# A nanobody against a WXG100 family protein

The target was a WXG100 family type VII secretion target from Clostridia.

Target sequence: MAIKSSPEVVRDMKSTIQKTVTSIQGIQQNVKGAMRSGASWNDAHGMQYQALMKRIAQLTQSPMATLIAAGPKLERLATALDRYGKVKF

Starting nanobody, numbered sequentially along the chain: QVQLQESGGGLVQAGGSLRLSCAASGTTSGIIASGWYRQAPGKEREFVATITTGGGTVYADSVKGRFTISRDNAKNTVYLQMNSLKPEDTAVYYCAVHWIRDVFREYWGQGTQVTVSS

The two are predicted to dock like this:
């Protein structure tokens, strides 16, 4: 297991956040596609299916907002840690 | 390519309210979230609130319960309702957008001044 410096850890977190946001958007697109594919299924079960898909799409929004809000803060932290790494004791 | 126009700032007494608006125009494809940041003189710009295109929200702890972010998709506009304003809320408020391809790259407006007198 490689030892990572604090700035490297923060930059890895940023990359992970970007990948995670992209994956969540993919889930949201898949859910929208399923809703479009099921749009002609409009009996009681079809309506339950649409409601379930809407619920899943809604649940992804709060994690998305949180991840996006963390980004600029992590960018500033990584920059600050780089400056400390250049300052010798 | 994207243009952001903030409005609604001004001078208000402590305890008062203001509503900020941010209208987006131009190339808006790929925007996944819009938000507000603020910068007081001599301080670093700080996060205030973010709303996703699907309505998910997150707030800085210092504004929870007092500020509400919302969006009007028909007008392509994001709002920040600021209630119970305090002198420490005094800052230039910036609207920003985030893009799916690089969420850390932000486009900023010119800012609108909010001044809260005691």

All structures and all changes in binding described here were computed, and none was checked by experiment.

## CDR2

The first design combined T to G at position 52 with G to N at position 54, and was predicted to bind more weakly than the starting nanobody. Binder T52 had hydrogen-bonded to target Q61 and rested against M64 and A65, while G54 only grazed Q61. The variant could not be placed reliably. Loss of the threonine side chain was a plausible cause, although the replacements were not separated.

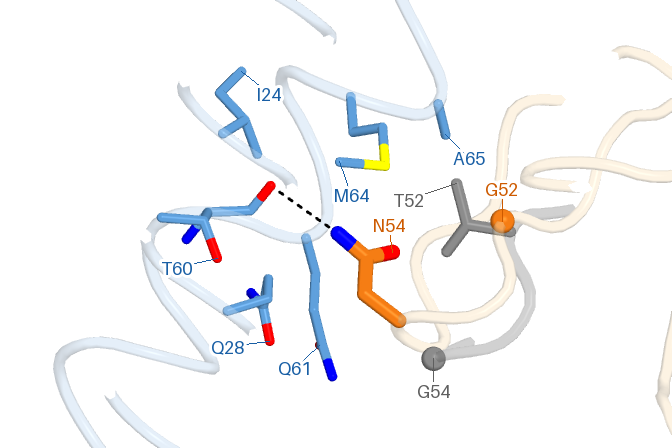
T to G at position 52 and G to N at position 54 near target Q61, M64 and A65, with old side chains gray, new ones orange and target residues blue. The close-ups each come from a single predicted structure, whose polar contacts are dashed; the text goes by what most predictions agree on, which may be fewer bonds.

Replacing G with Y at position 56 of the starting nanobody was expected to hurt. The glycine had lightly touched target Q61, S62 and A65, and the variant had no dependable binding geometry. An aromatic ring may have been too bulky there.

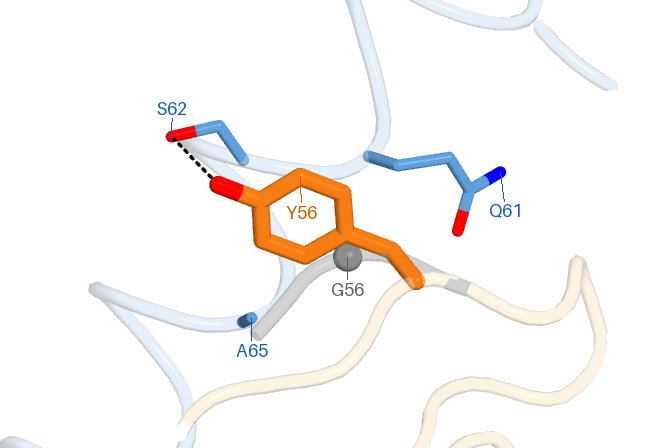
G to Y at position 56, beside target Q61, S62 and A65.

T to N at position 52, made alone, gave a predicted loss, so the starting nanobody remained the best design so far. The variant's placement was uncertain. Asparagine can form hydrogen bonds but lacks threonine's methyl group, and it probably suited target M64 and A65 less well.

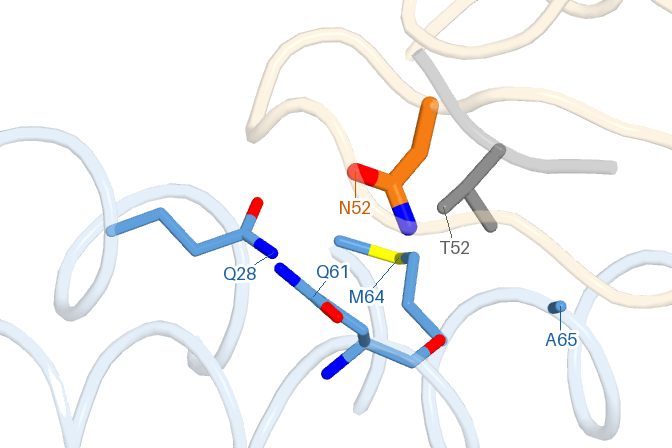
T to N at position 52, with target Q61, M64 and A65.

## CDR3 and accompanying CDR2 positions

H to F at position 98 was predicted to strengthen binding and was carried forward. Both rings lay against target I68 and P72. Since the partners were unchanged, the gain likely came from matching this nonpolar patch with a more hydrophobic ring.

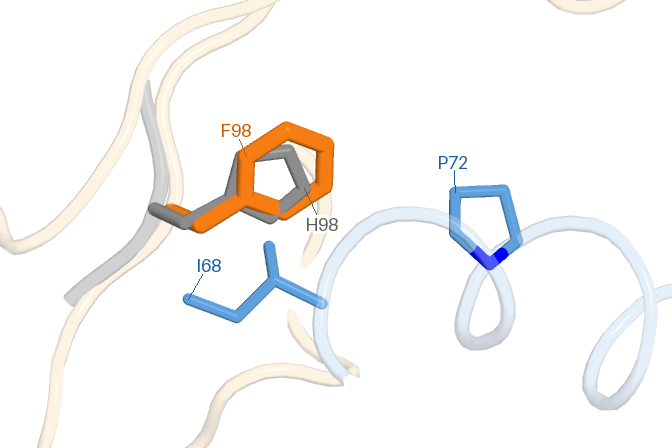
H to F at position 98, against target I68 and P72.

The next design made G to A at position 54, F to R at position 98 and I to L at position 100. Predicted binding was about the same, and the replacements were dropped. Binder A54 gained a backbone hydrogen bond to target Q61, while T52 lost its bond to that residue. R98 still met target I68 and P72, and L100 kept target Q18 and Q25 but lost V21. Contact with target A69 passed from binder F47 to V58. These gains and losses may have cancelled.

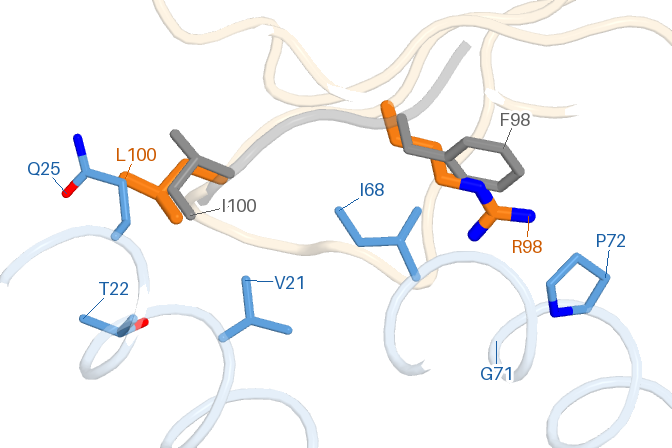
I to L at position 100 and F to R at position 98, with target V21, Q25, I68 and P72.

E to D at position 106 had no appreciable predicted effect and was not kept. The shorter side chain, still acidic, largely withdrew from target P72, while binder F104 gained contact with target E75.

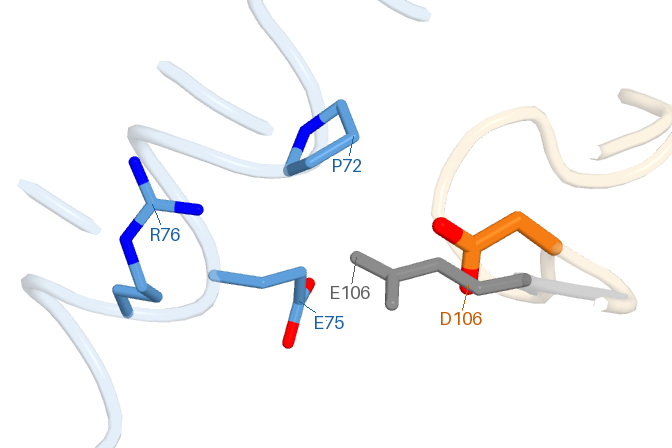
E to D at position 106, near target P72, E75 and R76.

For E to P at position 106, the predicted effect was positive, and this became the best design so far. Proline made no persistent contact in this model, and binder V103 lost target V21. However, framework Y37 gained a hydrogen bond to the backbone of target A69, framework R45 formed a backbone hydrogen bond with target R76, and binder T50 reached target A65. Proline may have acted indirectly, by restraining the loop or removing a negative charge near target E75.

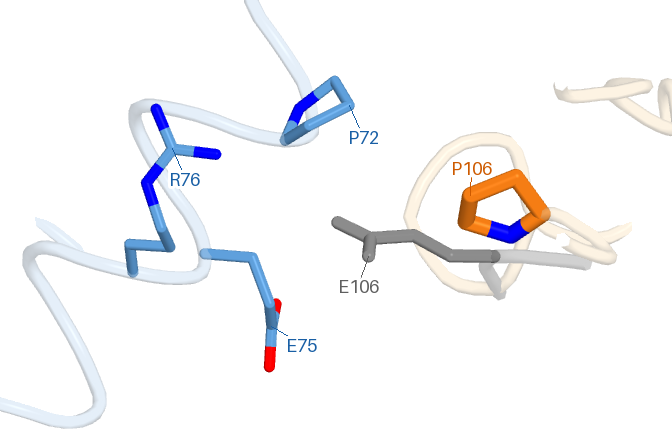
E to P at position 106, near target P72, E75 and R76.

## Combinations across the loops

Together, V to G at position 58, F to I at position 98 and V to I at position 103 left predicted binding essentially level and were set aside. The larger I103 reached target V21, but G58 scarcely met target A65, and I98 held target I68 without P72. In the framework, Y37 lost its hydrogen bond to target A69 and W108 lost target P72, possibly offsetting the new contact.

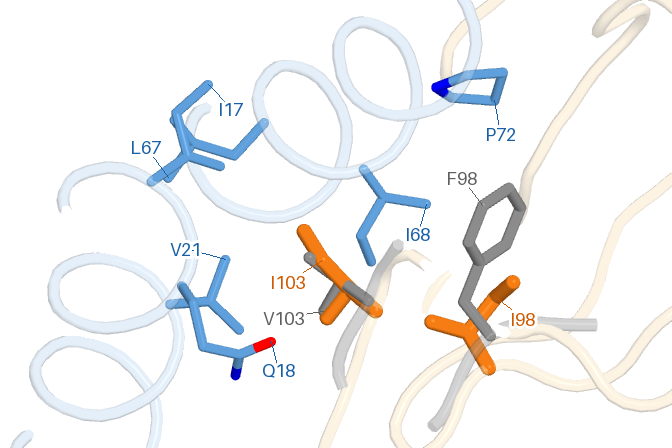
V to I at position 103 and F to I at position 98, with target Q18, V21, I68 and P72.

A predicted loss followed T to N at position 52, G to T at position 54 and V to I at position 103. I103 added target V21 and I68, and T54 made a backbone hydrogen bond to target Q61. N52, however, only skimmed target Q61 and M64. Binder P106 reached target P72, but R45 and T50 lost their contacts with target R76 and A65. Asparagine at position 52 was the likeliest cause, having already been unfavorable alone.

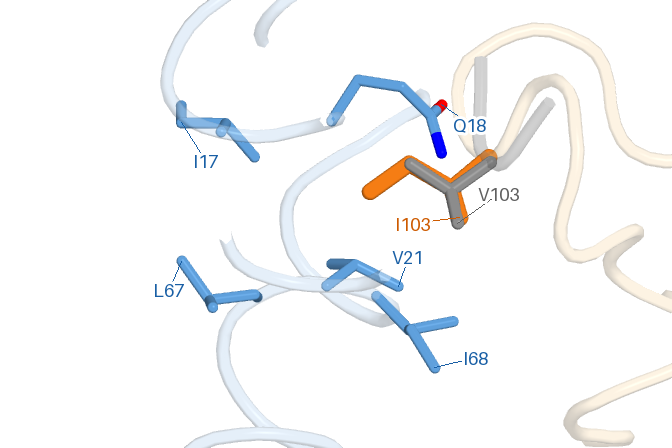
V to I at position 103, among target I17, Q18, V21 and I68.

G to Q at position 54, G to T at position 56 and I to N at position 100 were predicted to weaken binding greatly. Q54 and T56 formed hydrogen bonds to target Q28 and Q61, respectively. N100 kept the backbone bond to target Q18 but gave up V21 and Q25, and binder T50 lost target A65. The new polar contacts apparently could not make up for the lost packing, though no replacement was isolated.

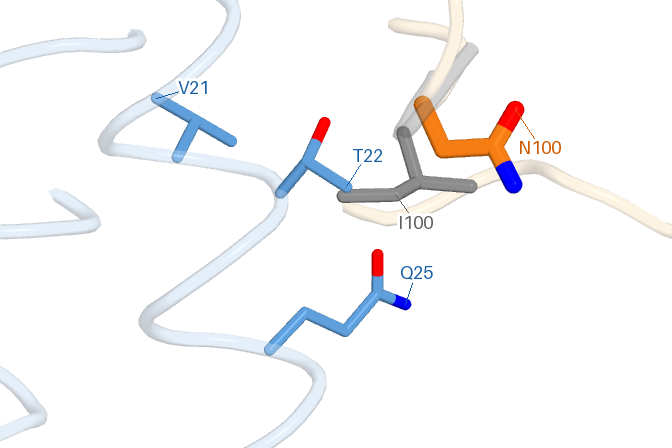
I to N at position 100, beside target V21, T22 and Q25.

The design with A to G at position 33, V to K at position 58 and V to I at position 103 was predicted to bind more tightly, and all three were retained. In CDR1, G33 kept only faint contact with target I68, which I103 now reached along with target V21. The long K58 side chain spanned target A65 and T66. Binder T50 traded packing against target A65 for a hydrogen bond to its backbone and contacts with I68 and A69. The combination seemed to seat this helix better, but credit could not be divided.

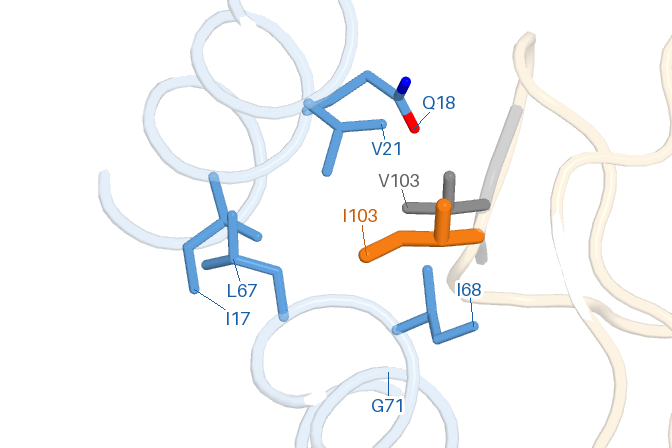
V to I at position 103, with target I17, V21, I68 and G71.

## The CDR3 tip

I to V at position 100 made little predicted difference and was not adopted. The shorter valine retained the backbone hydrogen bond to target Q18 and the contact with Q25, but no longer reached V21.

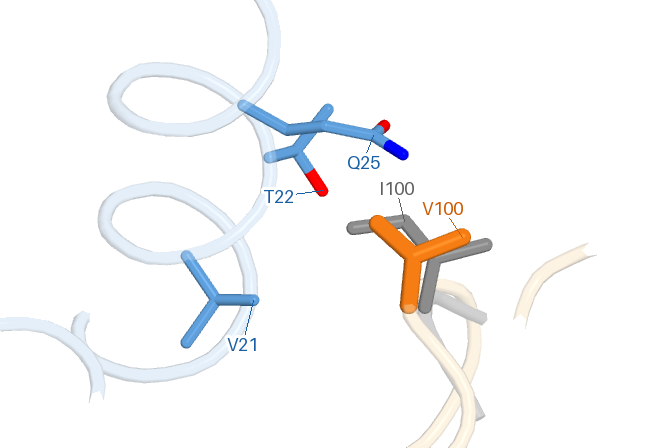
I to V at position 100, beside target V21, T22 and Q25.

Pairing I to V at position 100 with D to T at position 102 produced a predicted gain, and both were carried forward. V100 now kept all of isoleucine's partners. D102 had only brushed target Q18, and T102 had no lasting contact. Binder I103 exchanged its backbone bond to target Q18 for packing against I17 and Q18, while binder I32 lost target I68. Because valine alone was neutral, the gain pointed to T102, at least alongside V100, perhaps through a change in loop shape.

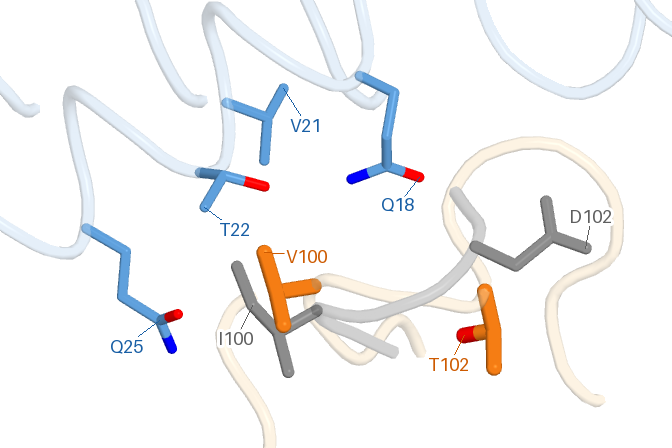
I to V at position 100 and D to T at position 102, with target Q18, V21 and Q25.

## Loop positions around the site

G to P at position 54, G to N at position 56 and R to S at position 101 brought a large predicted loss. In the best design so far, G54 made a backbone hydrogen bond to target Q61, whereas P54 merely rested against it. N56 met target Q61 and S62, position 101 stayed marginal to target Q18, and binder I103 lost target I68. These modest changes did not explain the size of the loss, though replacing both glycines may have strained CDR2.

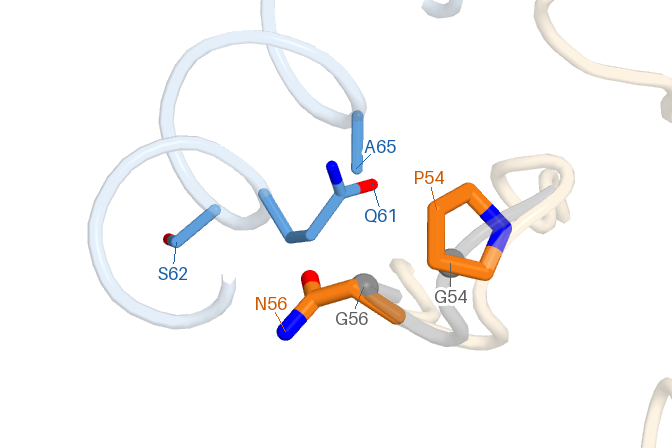
G to P at position 54 and G to N at position 56, near target Q61, S62 and A65.

I to F at position 51, R to H at position 101 and F to Q at position 104 were expected to hurt severely, and no reliable complex emerged. Binder I51 and R101 had made little or no contact, whereas F104 had bridged target K14, I17, Q18, G71, L74 and E75. Losing that ring was the most evident explanation, although F51 could also have disturbed the nanobody itself.

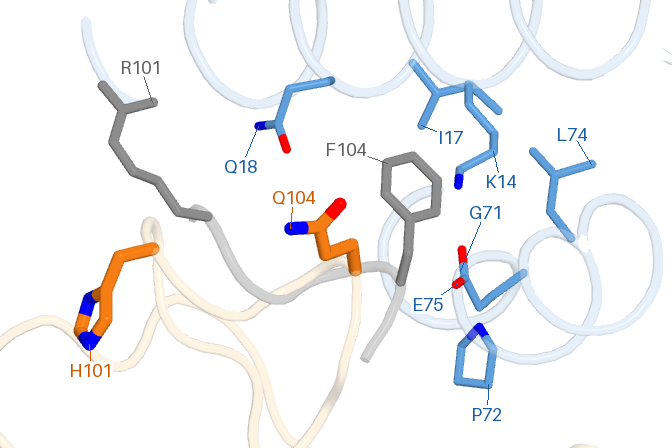
F to Q at position 104 and R to H at position 101, laid onto the earlier design's pose, with target K14, I17, Q18, G71, L74 and E75.

With G to L at position 33, G to N at position 54 and P to R at position 106, the predicted effect was strongly negative. Beforehand, G33 had lain close to target I68, G54 had bonded to target Q61, and P106 had come to rest on target P72. The variant could not be positioned with confidence, so crowding by leucine and altered loop shapes remained only possibilities.

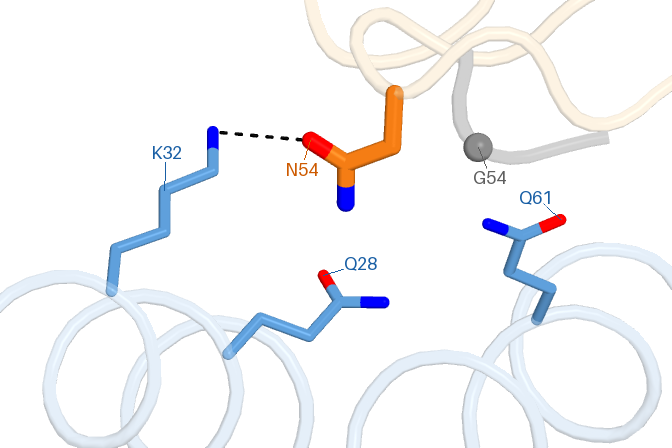
G to N at position 54, near target Q28, K32 and Q61.

## The whole interface

The best design overall carried A to G at position 33, V to K at position 58, H to F at position 98, I to V at position 100, D to T at position 102, V to I at position 103 and E to P at position 106. It was predicted to bind far more tightly than the starting nanobody, and its interface was modelled with confidence.

Final sequence: QVQLQESGGGLVQAGGSLRLSCAASGTTSGIIGSGWYRQAPGKEREFVATITTGGGTKYADSVKGRFTISRDNAKNTVYLQMNSLKPEDTAVYYCAVFWVRTIFRPYWGQGTQVTVSS

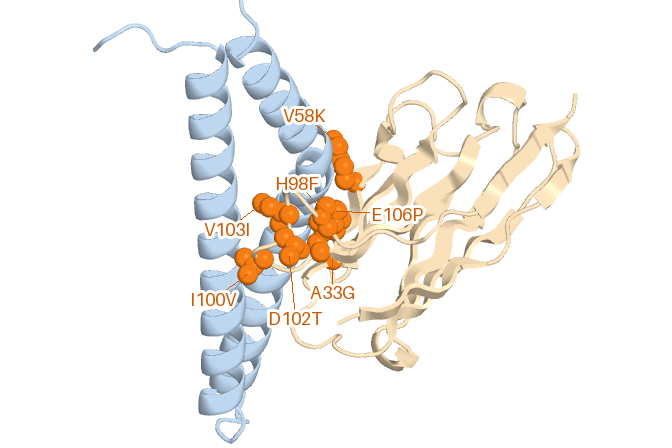
The final complex, with the target pale blue, the binder pale orange and side chains that differ from the start as orange spheres.

The predictions favored a largely hydrophobic CDR3 spread across the target's helices. This meant an aromatic ring at binder position 104 between target I17 and L74, a nonpolar ring at 98 over target I68 and P72, and branched aliphatic side chains at 100 and 103 around target V21. Proline at 106 and threonine at 102, the latter alongside V100, were preferred to the original acidic residues, while binder R105 formed a salt bridge with target E75.

In CDR2, the favored design used threonines at 50 and 52 for both hydrogen bonding and packing along target Q61 to A69, kept glycines at 54 and 56, and laid a lysine at 58 across target A65 and T66. Framework Y37, R45, F47 and W108 extended the interface over target A69, P72 and R76.

The predictions argued against asparagine at 52 and tyrosine at 56. Less directly, since the evidence came from combined replacements, they disfavored polar residues at 100 or 104, bulk at 33, and replacing the glycines at 54 and 56 together. Added hydrogen bonds did not bring a predicted gain in designs that also gave up the packing at position 52 or 100.